Target, a PH domain-like protein from Neocallimastigaceae: MDTAQKHAINLSVLKRYDNSITTIIESSSHVVVYSFEPSLQTWKKKGIEGTMFIFRRTKEPTTGFLVMNRLTPDNLIVYITSNMEIEISGDFVIYKTADDDVNGLWIYEAKDRERVGALLQEYALKI

Starting antibody Fv, with heavy (HC) and light (LC) chains each numbered sequentially: VH: QVQLVQSGAEVKKPGASVKVSCKASGYTFTKDVVHWVRQAPGQGLEYMGWIDVGDGETNYAQKFQGRVTMTRDTSISTVYMEVRRLRSDDTAVYYCATTYSKRQVWGQGTLVTVSS VL: DIVMTQSPSSLSASVGDRVTITCRASQNISISLHWYQHEPGKAPKLLIYATLFLAGGVTSRFSGSGSGTDFTLTISTLQPEDFATYYCLQALEDQKTFGGGTKVDIK

Here is the predicted structure of the unmutated complex.
């Protein structure tokens, strides 16, 4: 299966979750999602790991990302807003939403870490 | 203003027990988790464990398992931490802490002195 | 138990200095690390949670970084109120462990 065929299949899958998605901007094949629990002062795996896609869509916010979960049907989908704080720390891209929920994206591929983090930061600033 | 108010200093003999209270002031405990930390003289901070006020679930650091009991009385917004079979190396300042509105709130500390 | 090795154990610095403190975990703790400031006679104060986020009301002179086993707290421009002992706390799962502390003294 060639690159164009894989892209078309992935896009069609993403459109099942949000039919306004038009473009896959980037992907990373191995991402594990963590969430921070403030009452316990600890990080926990969210039970979501798989391929991450950064996408563009026709609705506001116009960018987001999705982690297609290999473990259960429950995926992560996040729309990027100007209130998000996004930081790169070691193997992680850490983001904090406007409601102060803190999550971490562990990124297996070293070549992806800074590229993914920088793109997410760029899109948060453009709003 | 939100505070945690701890019971006063205690002097105990080896082998006794001590029970330190930690009361919420300015708000009411409902589903909070309260953590306990101590510091012996000249030593660093030592984590002891936590209690979930909502259901009474506890988790104790391995060092304290079997000697420490944490309980709560939600009717007076108070948690308790008890150390049994006290030894001289249990001499420390004991702190309680919780998270309120995504900020940590600490008690003022309770000095427990264990001496013959 | 996860052991946290904090270094240095103490240091002397002047107002205006950049200070760097490290913690090393005995096993991978992902990003489950917090930083505390402790002045004698006061309760500990949370500075940084989740490796890199400033706690409410904490000045941006403090920053944190790292993942896995190696973590760093940085004070960019030391101020008189920053002379204290600093502790890392690993919080992987339910078990939590403080580092041994780093005392920052005036030079």
């Amino acid at each position: 299966m060639d690159t164009a065929q894989k892209h078309a299949i992935n896009l069609s899958v993403l459109k099942r979750y949000d039919n306004s998605i038009t473009t896959i901007i980037e992907s990373s094949s191995h991402v594990v999602v963590y969430s921070f629990e403030p009452s316990l002062q600890t990080w926990k795996k969210k039970g979501i790991e798989g391929t991450m896609f950064i996408f563009r869509r026709t609705k506001e916010p116009t960018t987001g990302f999705l982690v297609m979960n290999r473990l259960t049907p429950d995926n992560l989908i996040v729309y990027i807003t100007s209130n998000m704080e996004i930081e790169i720390s070691g193997d992680f891209v850490i983001y904090k939403t406007a409601d102060d929920d803190v999550n971490g994206l562990w990124i297996y591929e070293a070549k992806d870490r800074e590229r993914v983090g920088a793109l997410l930061q760029e899109y948060a600033l453009k709003i | 203003q939100v505070q945690l108010v701890q019971s006063g200093a205690e002097v105990k003999k080896p082998g006794a027990s001590v029970k330190v209270s930690c009361k919420a002031s300015g708000y009411t405990f409902t589903k909070d988790v309260v953590h306990w930390v101590r510091q012996a003289p000249g030593q660093g901070l030592e984590y002891m464990g936590w209690i979930d006020v909502g259901d009474g679930e506890t988790n104790y650091a391995q060092k304290f398992q079997g000697r420490v009991t944490m309980t709560r009385d939600t009717s007076i917004s108070t948690v308790y931490m008890e150390v049994r079979r006290l030894r001289s190396d249990d001499t420390a300042v004991y702190y309680c802490a919780t998270t309120y509105s995504k900020r940590q709130v600490w008690g003022q500390g309770t000095l427990v002195t264990v001496s013959s | 138990d996860i052991v946290m090795t904090q270094s240095p154990s103490s240091l002397s610095a002047s107002v205006g200095d950049r200070v760097t403190i490290t913690c090393r975990a005995s096993q991978n703790i992902s990003i489950s690390l917090h930083w505390y400031q402790h002045e004698p006679g006061k309760a500990p104060k949370l500075l940084i949670y989740a490796t890199l986020f400033l706690a409410g009301g904490v000045t941006s002179r403090f920053s944190g970084s790292g993942s896995g086993t190696d973590f760093t707290l940085t004070i960019s421009t030391l101020q008189p109120e920053d002379f204290a002992t600093y502790y890392c706390l690993q919080a992987l799962e339910d078990q939590k462990t403080f580092g041994g502390g780093t005392k920052v003294d005036i030079k």

All structures and outcomes here are computed predictions, and none is confirmed by experiment.

The first design carries HC V33I, and its predicted affinity roughly matches the starting baseline. In CDR-H1, valine and isoleucine both rest against target loop residues S39 and L40. The extra carbon finds no new partner, and valine stays.

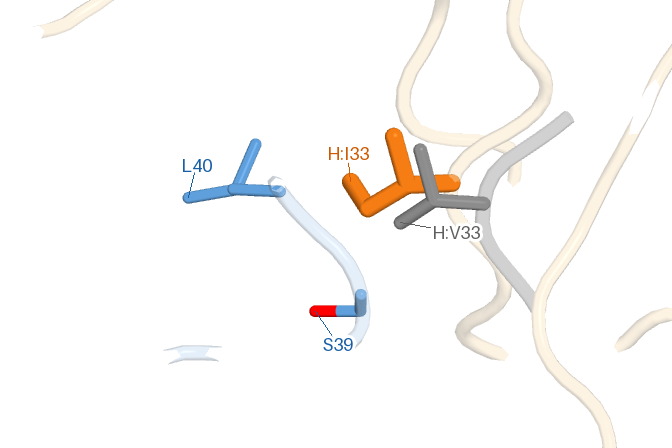
HC V33I beside target S39 and L40, with the old side chain gray, the new one orange and target residues blue. Only one of the repeated predictions is pictured each time, with dashes for its possible hydrogen bonds; the discussion ignores those that don't recur across predictions.

The binder is altered by HC W50G, and its modelled grip loosens. The CDR-H2 tryptophan lies against target L40, whereas the glycine design cannot be placed reliably. Removing the ring probably deprives that leucine of a hydrophobic partner.

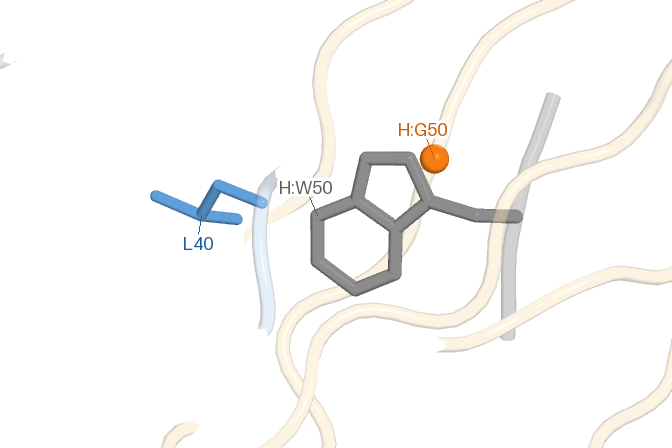
HC W50G beside target L40.

HC V33F + LC Y49R is predicted to make the binder stick far less tightly. In the baseline, HC V33 touches target S39 and L40, while framework residue LC Y49 meets target F36 and hydrogen-bonds to target K96. No dependable pose emerges for the pair. Phenylalanine may crowd the loop, or arginine may repel the lysine, but their effects cannot be separated.

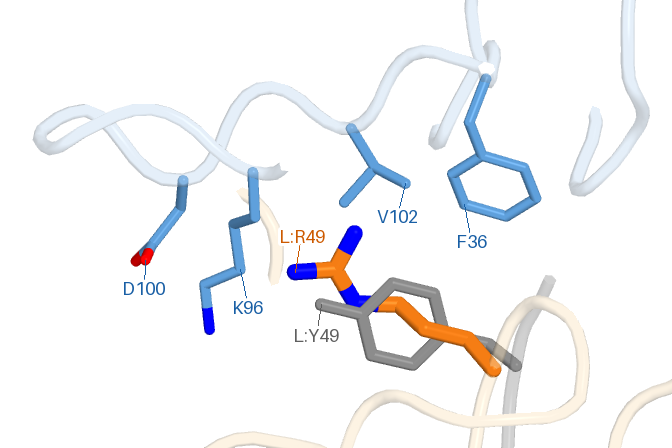
LC Y49R with target F36, K96, D100 and V102.

Introduced into CDR-H1, HC F29I leaves computed affinity about the same. Neither side chain keeps steady contact with the target. Backbone hydrogen bonds from LC A91 and LC E93 to target T42 disappear, suggesting that they contribute little. The baseline is unchanged.

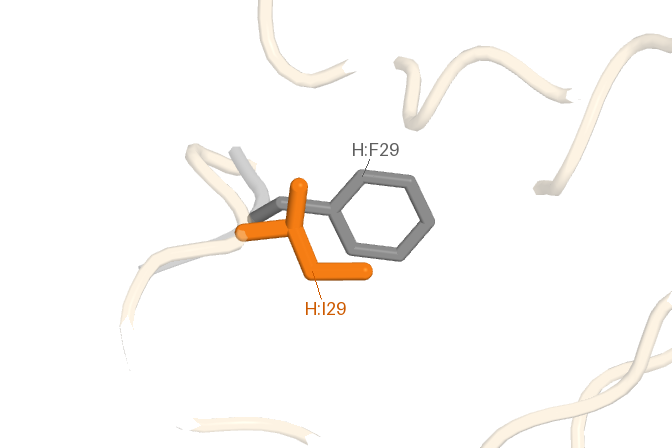
HC F29I, with no target residue close enough to draw.

The HC W50V design is expected to bind less tightly than the baseline. As with glycine, its position on the target is uncertain. Valine is hydrophobic but short, so covering target L40 appears to take the reach and broad face of tryptophan, which stays.

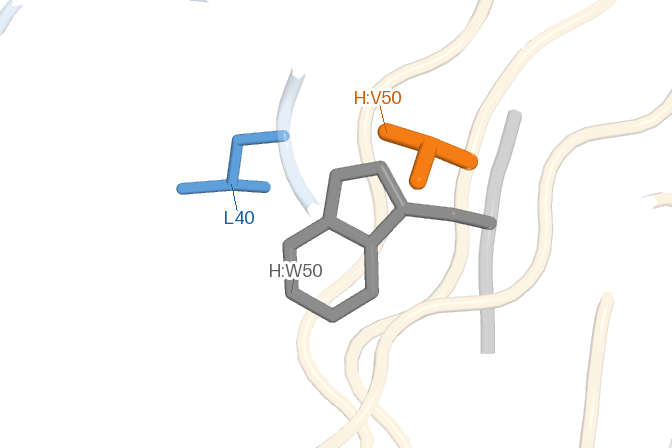
HC W50V beside target L40.

With LC I31V + LC S32G, predicted affinity falls below the baseline. Both original CDR-L1 residues touch target W43; the isoleucine also forms a backbone hydrogen bond to it and reaches target F92 and I94. The new contacts cannot be read with confidence. Reduced hydrophobic contact or a more flexible loop could be responsible.

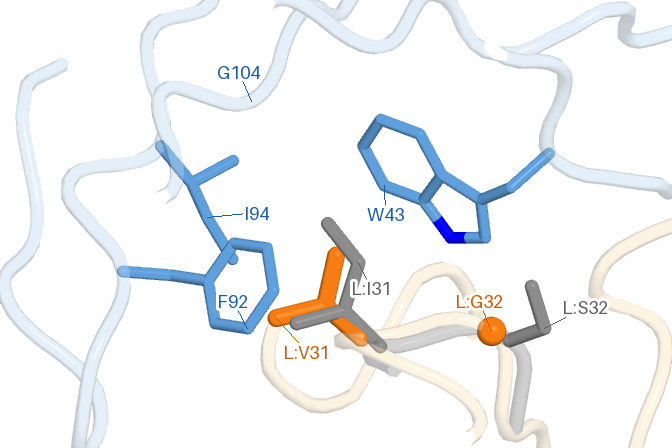
LC I31V + LC S32G with target W43, F92, I94 and G104.

The binder is altered by HC V33L + LC A91L, and its predicted grip loosens greatly. Beforehand, HC V33 meets target S39 and L40, and LC A91 in CDR-L3 sits against target T42, bonding to it through the backbone. Afterwards, the complex has no trustworthy arrangement. Leucine may overfill the alanine's space, though either substitution could cause the loss.

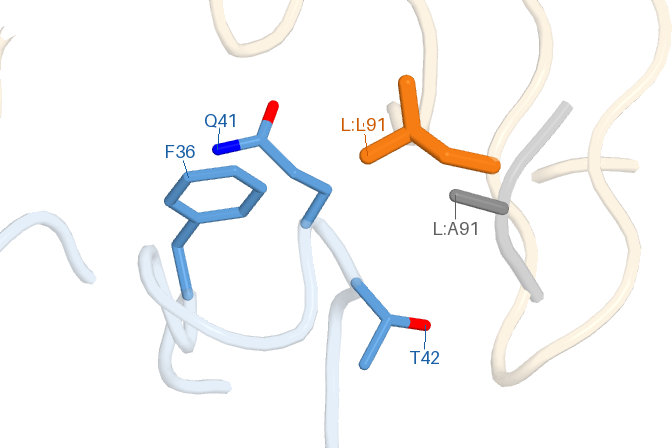
LC A91L with target F36, Q41 and T42.

Put simply, LC F53M makes the modelled binder stick more tightly, and it becomes the baseline. In CDR-L2, methionine touches target I94, K96 and V102, just as phenylalanine does. Nearby, LC L52 gains contact with target S89, while LC S30 leaves target F92 and the backbone bonds to target T42 vanish. A flexible side chain may let the loop settle better against the target's strands, but the contacts alone do not explain the gain.

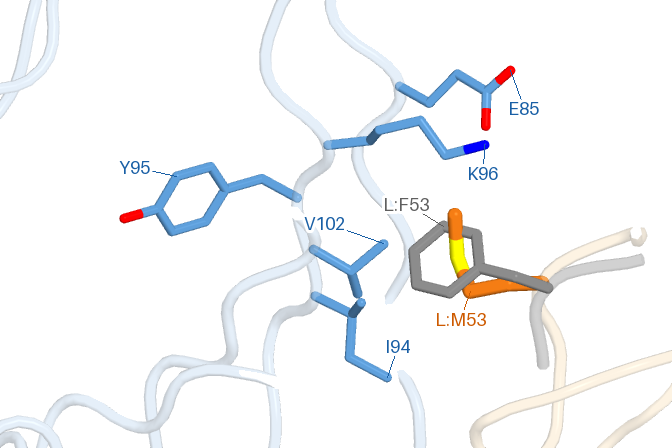
LC F53M with target E85, I94, Y95, K96 and V102.

Introduced next door, LC L54I roughly conserves predicted affinity. Leucine only grazes target K96, and isoleucine has no lasting contact, so this position seems peripheral. A hydrogen bond from HC Q104 to target Q41 appears without evident benefit, and leucine stays.

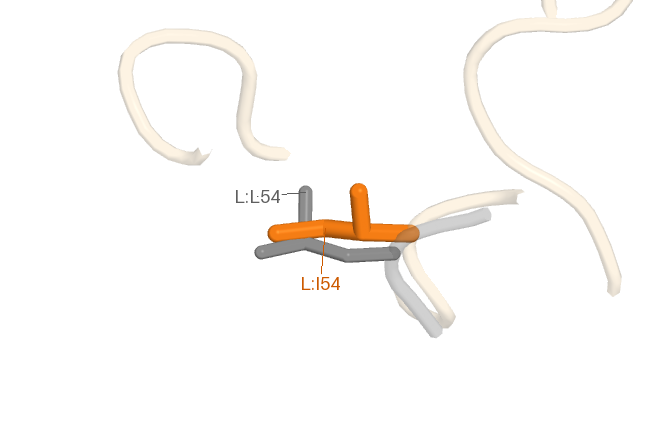
LC L54I, with no target residue near enough to show.

The LC L52V design is predicted to bind far more tightly than the baseline and replaces it. Leucine in CDR-L2 touches target E87, S89 and I94; valine keeps the first two. Meanwhile, LC M53 reaches target E87, and LC H34 gains packing against target Q41. The shorter, beta-branched side chain plausibly lets the surrounding surface sit closer to the target.

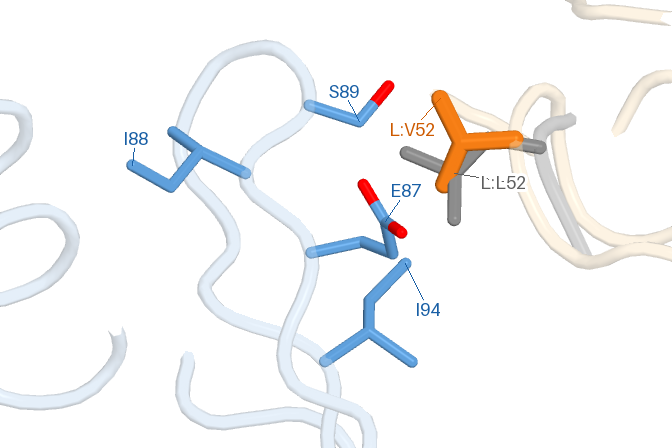
LC L52V with target E87, I88, S89 and I94.

With LC I31F, computed affinity drops far below the baseline. Isoleucine nestles among target W43, S89, F92 and I94. Phenylalanine gains a backbone hydrogen bond to target W43 but packs against only the last two. LC V52 also loses target S89, and LC M53 loses target E87, suggesting that the bulky ring pushes the neighboring loop out of place.

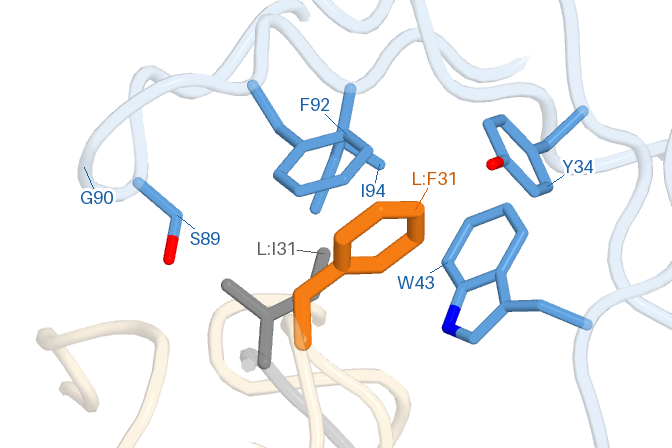
LC I31F with target residues including W43, S89, F92 and I94.

The current baseline is altered by HC V33I, and its modelled grip stays much as it was. Both side chains again touch target S39 and L40. The position seems to tolerate isoleucine without rewarding it, and valine remains.

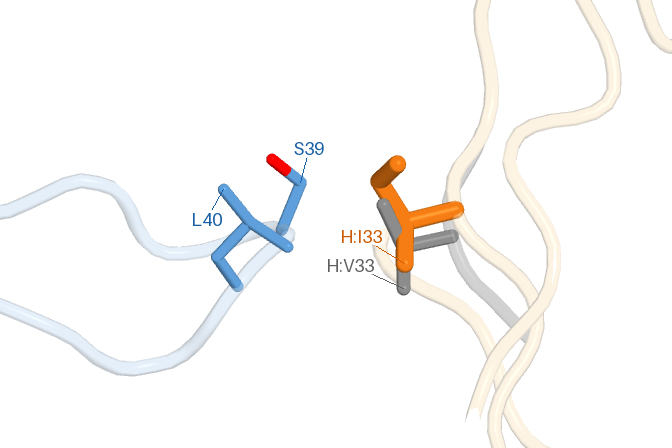
HC V33I beside target S39 and L40.

LC H34I + LC V52Y is expected to make the binder stick far less tightly. In CDR-L1, isoleucine still touches target Q41 but loses histidine's hydrogen bond to that residue's backbone and its contact with target F36. Tyrosine adds contact with target I94 and a hydrogen bond to target S89. Its neighbors trade contacts, with LC I31 leaving target S89 and LC M53 exchanging target E87 for V102. Lost histidine contacts, added bulk or both may outweigh the new interactions.

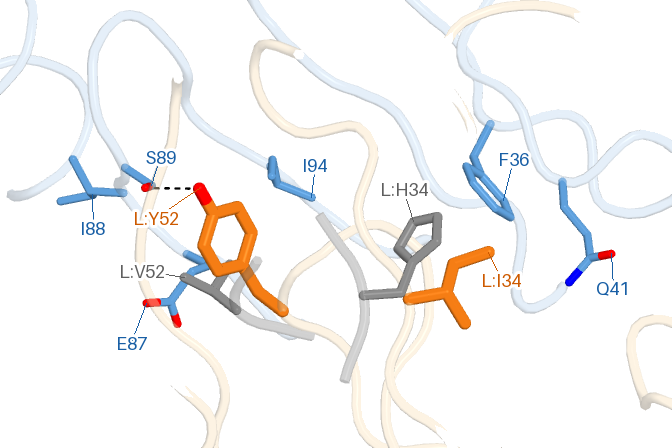
LC H34I + LC V52Y with target residues including F36, Q41, E87, S89 and I94.

Introduced together, HC V33I + LC A91S improve predicted affinity, and both enter the baseline. HC I33 keeps valine's partners. LC A91 only brushes target Q41 and T42, whereas serine sits against target Q41 and hydrogen-bonds to its backbone, as LC H34 gives up its own bond there. Since HC V33I alone is neutral on the same baseline, the small, polar serine probably supplies the gain, although the two could cooperate.

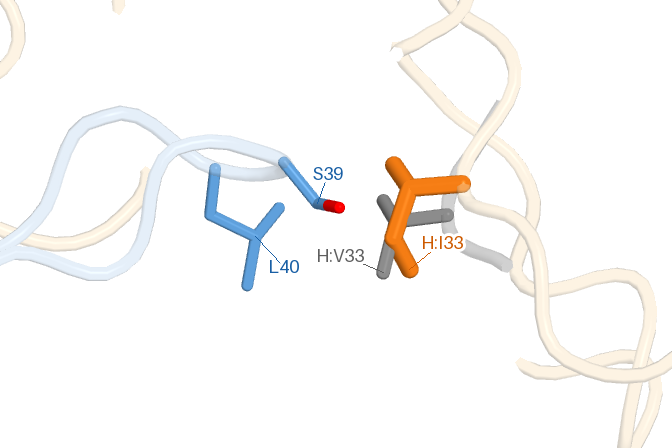
HC V33I with target S39 and L40.

The HC T99D design is computed to bind about as tightly as the baseline. In CDR-H3, threonine touches target P38 and hydrogen-bonds to its backbone. Aspartate, lacking a hydroxyl donor, loses that bond but adds contact with target S39. The changes may offset each other, and threonine stays.

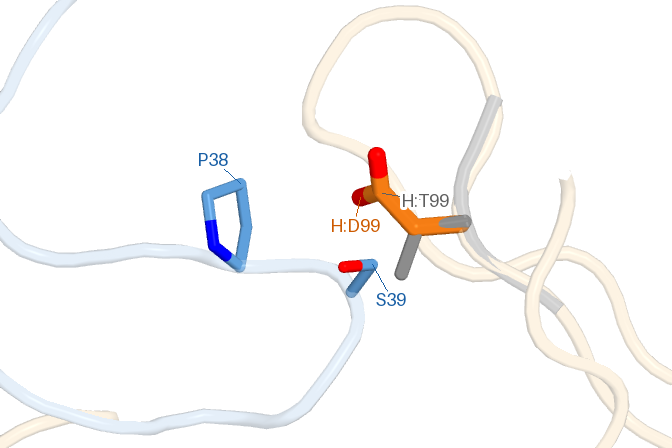
HC T99D beside target P38 and S39.

The best design carries HC V33I + LC L52V + LC F53M + LC A91S. Its interface is modelled with confidence, and its predicted binding is far stronger than at the start.

Final sequence: VH: QVQLVQSGAEVKKPGASVKVSCKASGYTFTKDIVHWVRQAPGQGLEYMGWIDVGDGETNYAQKFQGRVTMTRDTSISTVYMEVRRLRSDDTAVYYCATTYSKRQVWGQGTLVTVSS VL: DIVMTQSPSSLSASVGDRVTITCRASQNISISLHWYQHEPGKAPKLLIYATVMLAGGVTSRFSGSGSGTDFTLTISTLQPEDFATYYCLQSLEDQKTFGGGTKVDIK

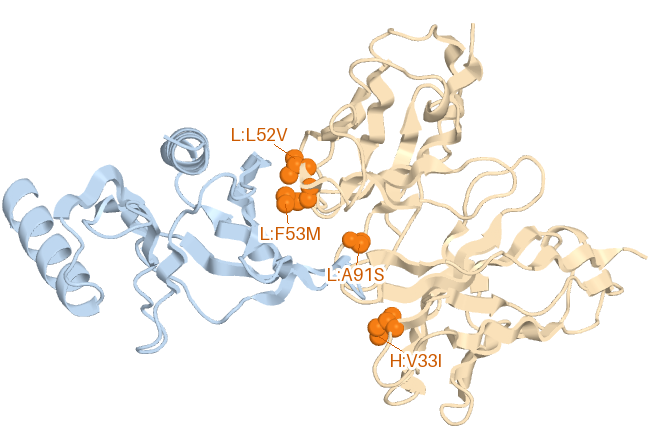
The final complex, with the target pale blue, the binder pale orange and substituted side chains as orange spheres.

Against the target's strands, the predictions favor closely fitted aliphatic side chains: LC I31 among target W43, S89, F92 and I94, compact LC V52 against target E87 and S89, and flexible LC M53 over target E87 and I94. Around target F36 and Q41, they favor keeping LC Y49 and LC H34 and adding a small hydrogen-bond donor, LC S91. Target L40 appears to need the large ring of HC W50, while HC 33 accepts valine or isoleucine and HC 99 threonine or aspartate.

The predictions argue against shrinking HC W50 or placing phenylalanine at LC 31. With less certainty, because these substitutions come in pairs, they also disfavor trimming CDR-L1, replacing LC H34, arginine at LC 49, leucine or phenylalanine at HC 33, tyrosine at LC 52 and leucine at LC 91.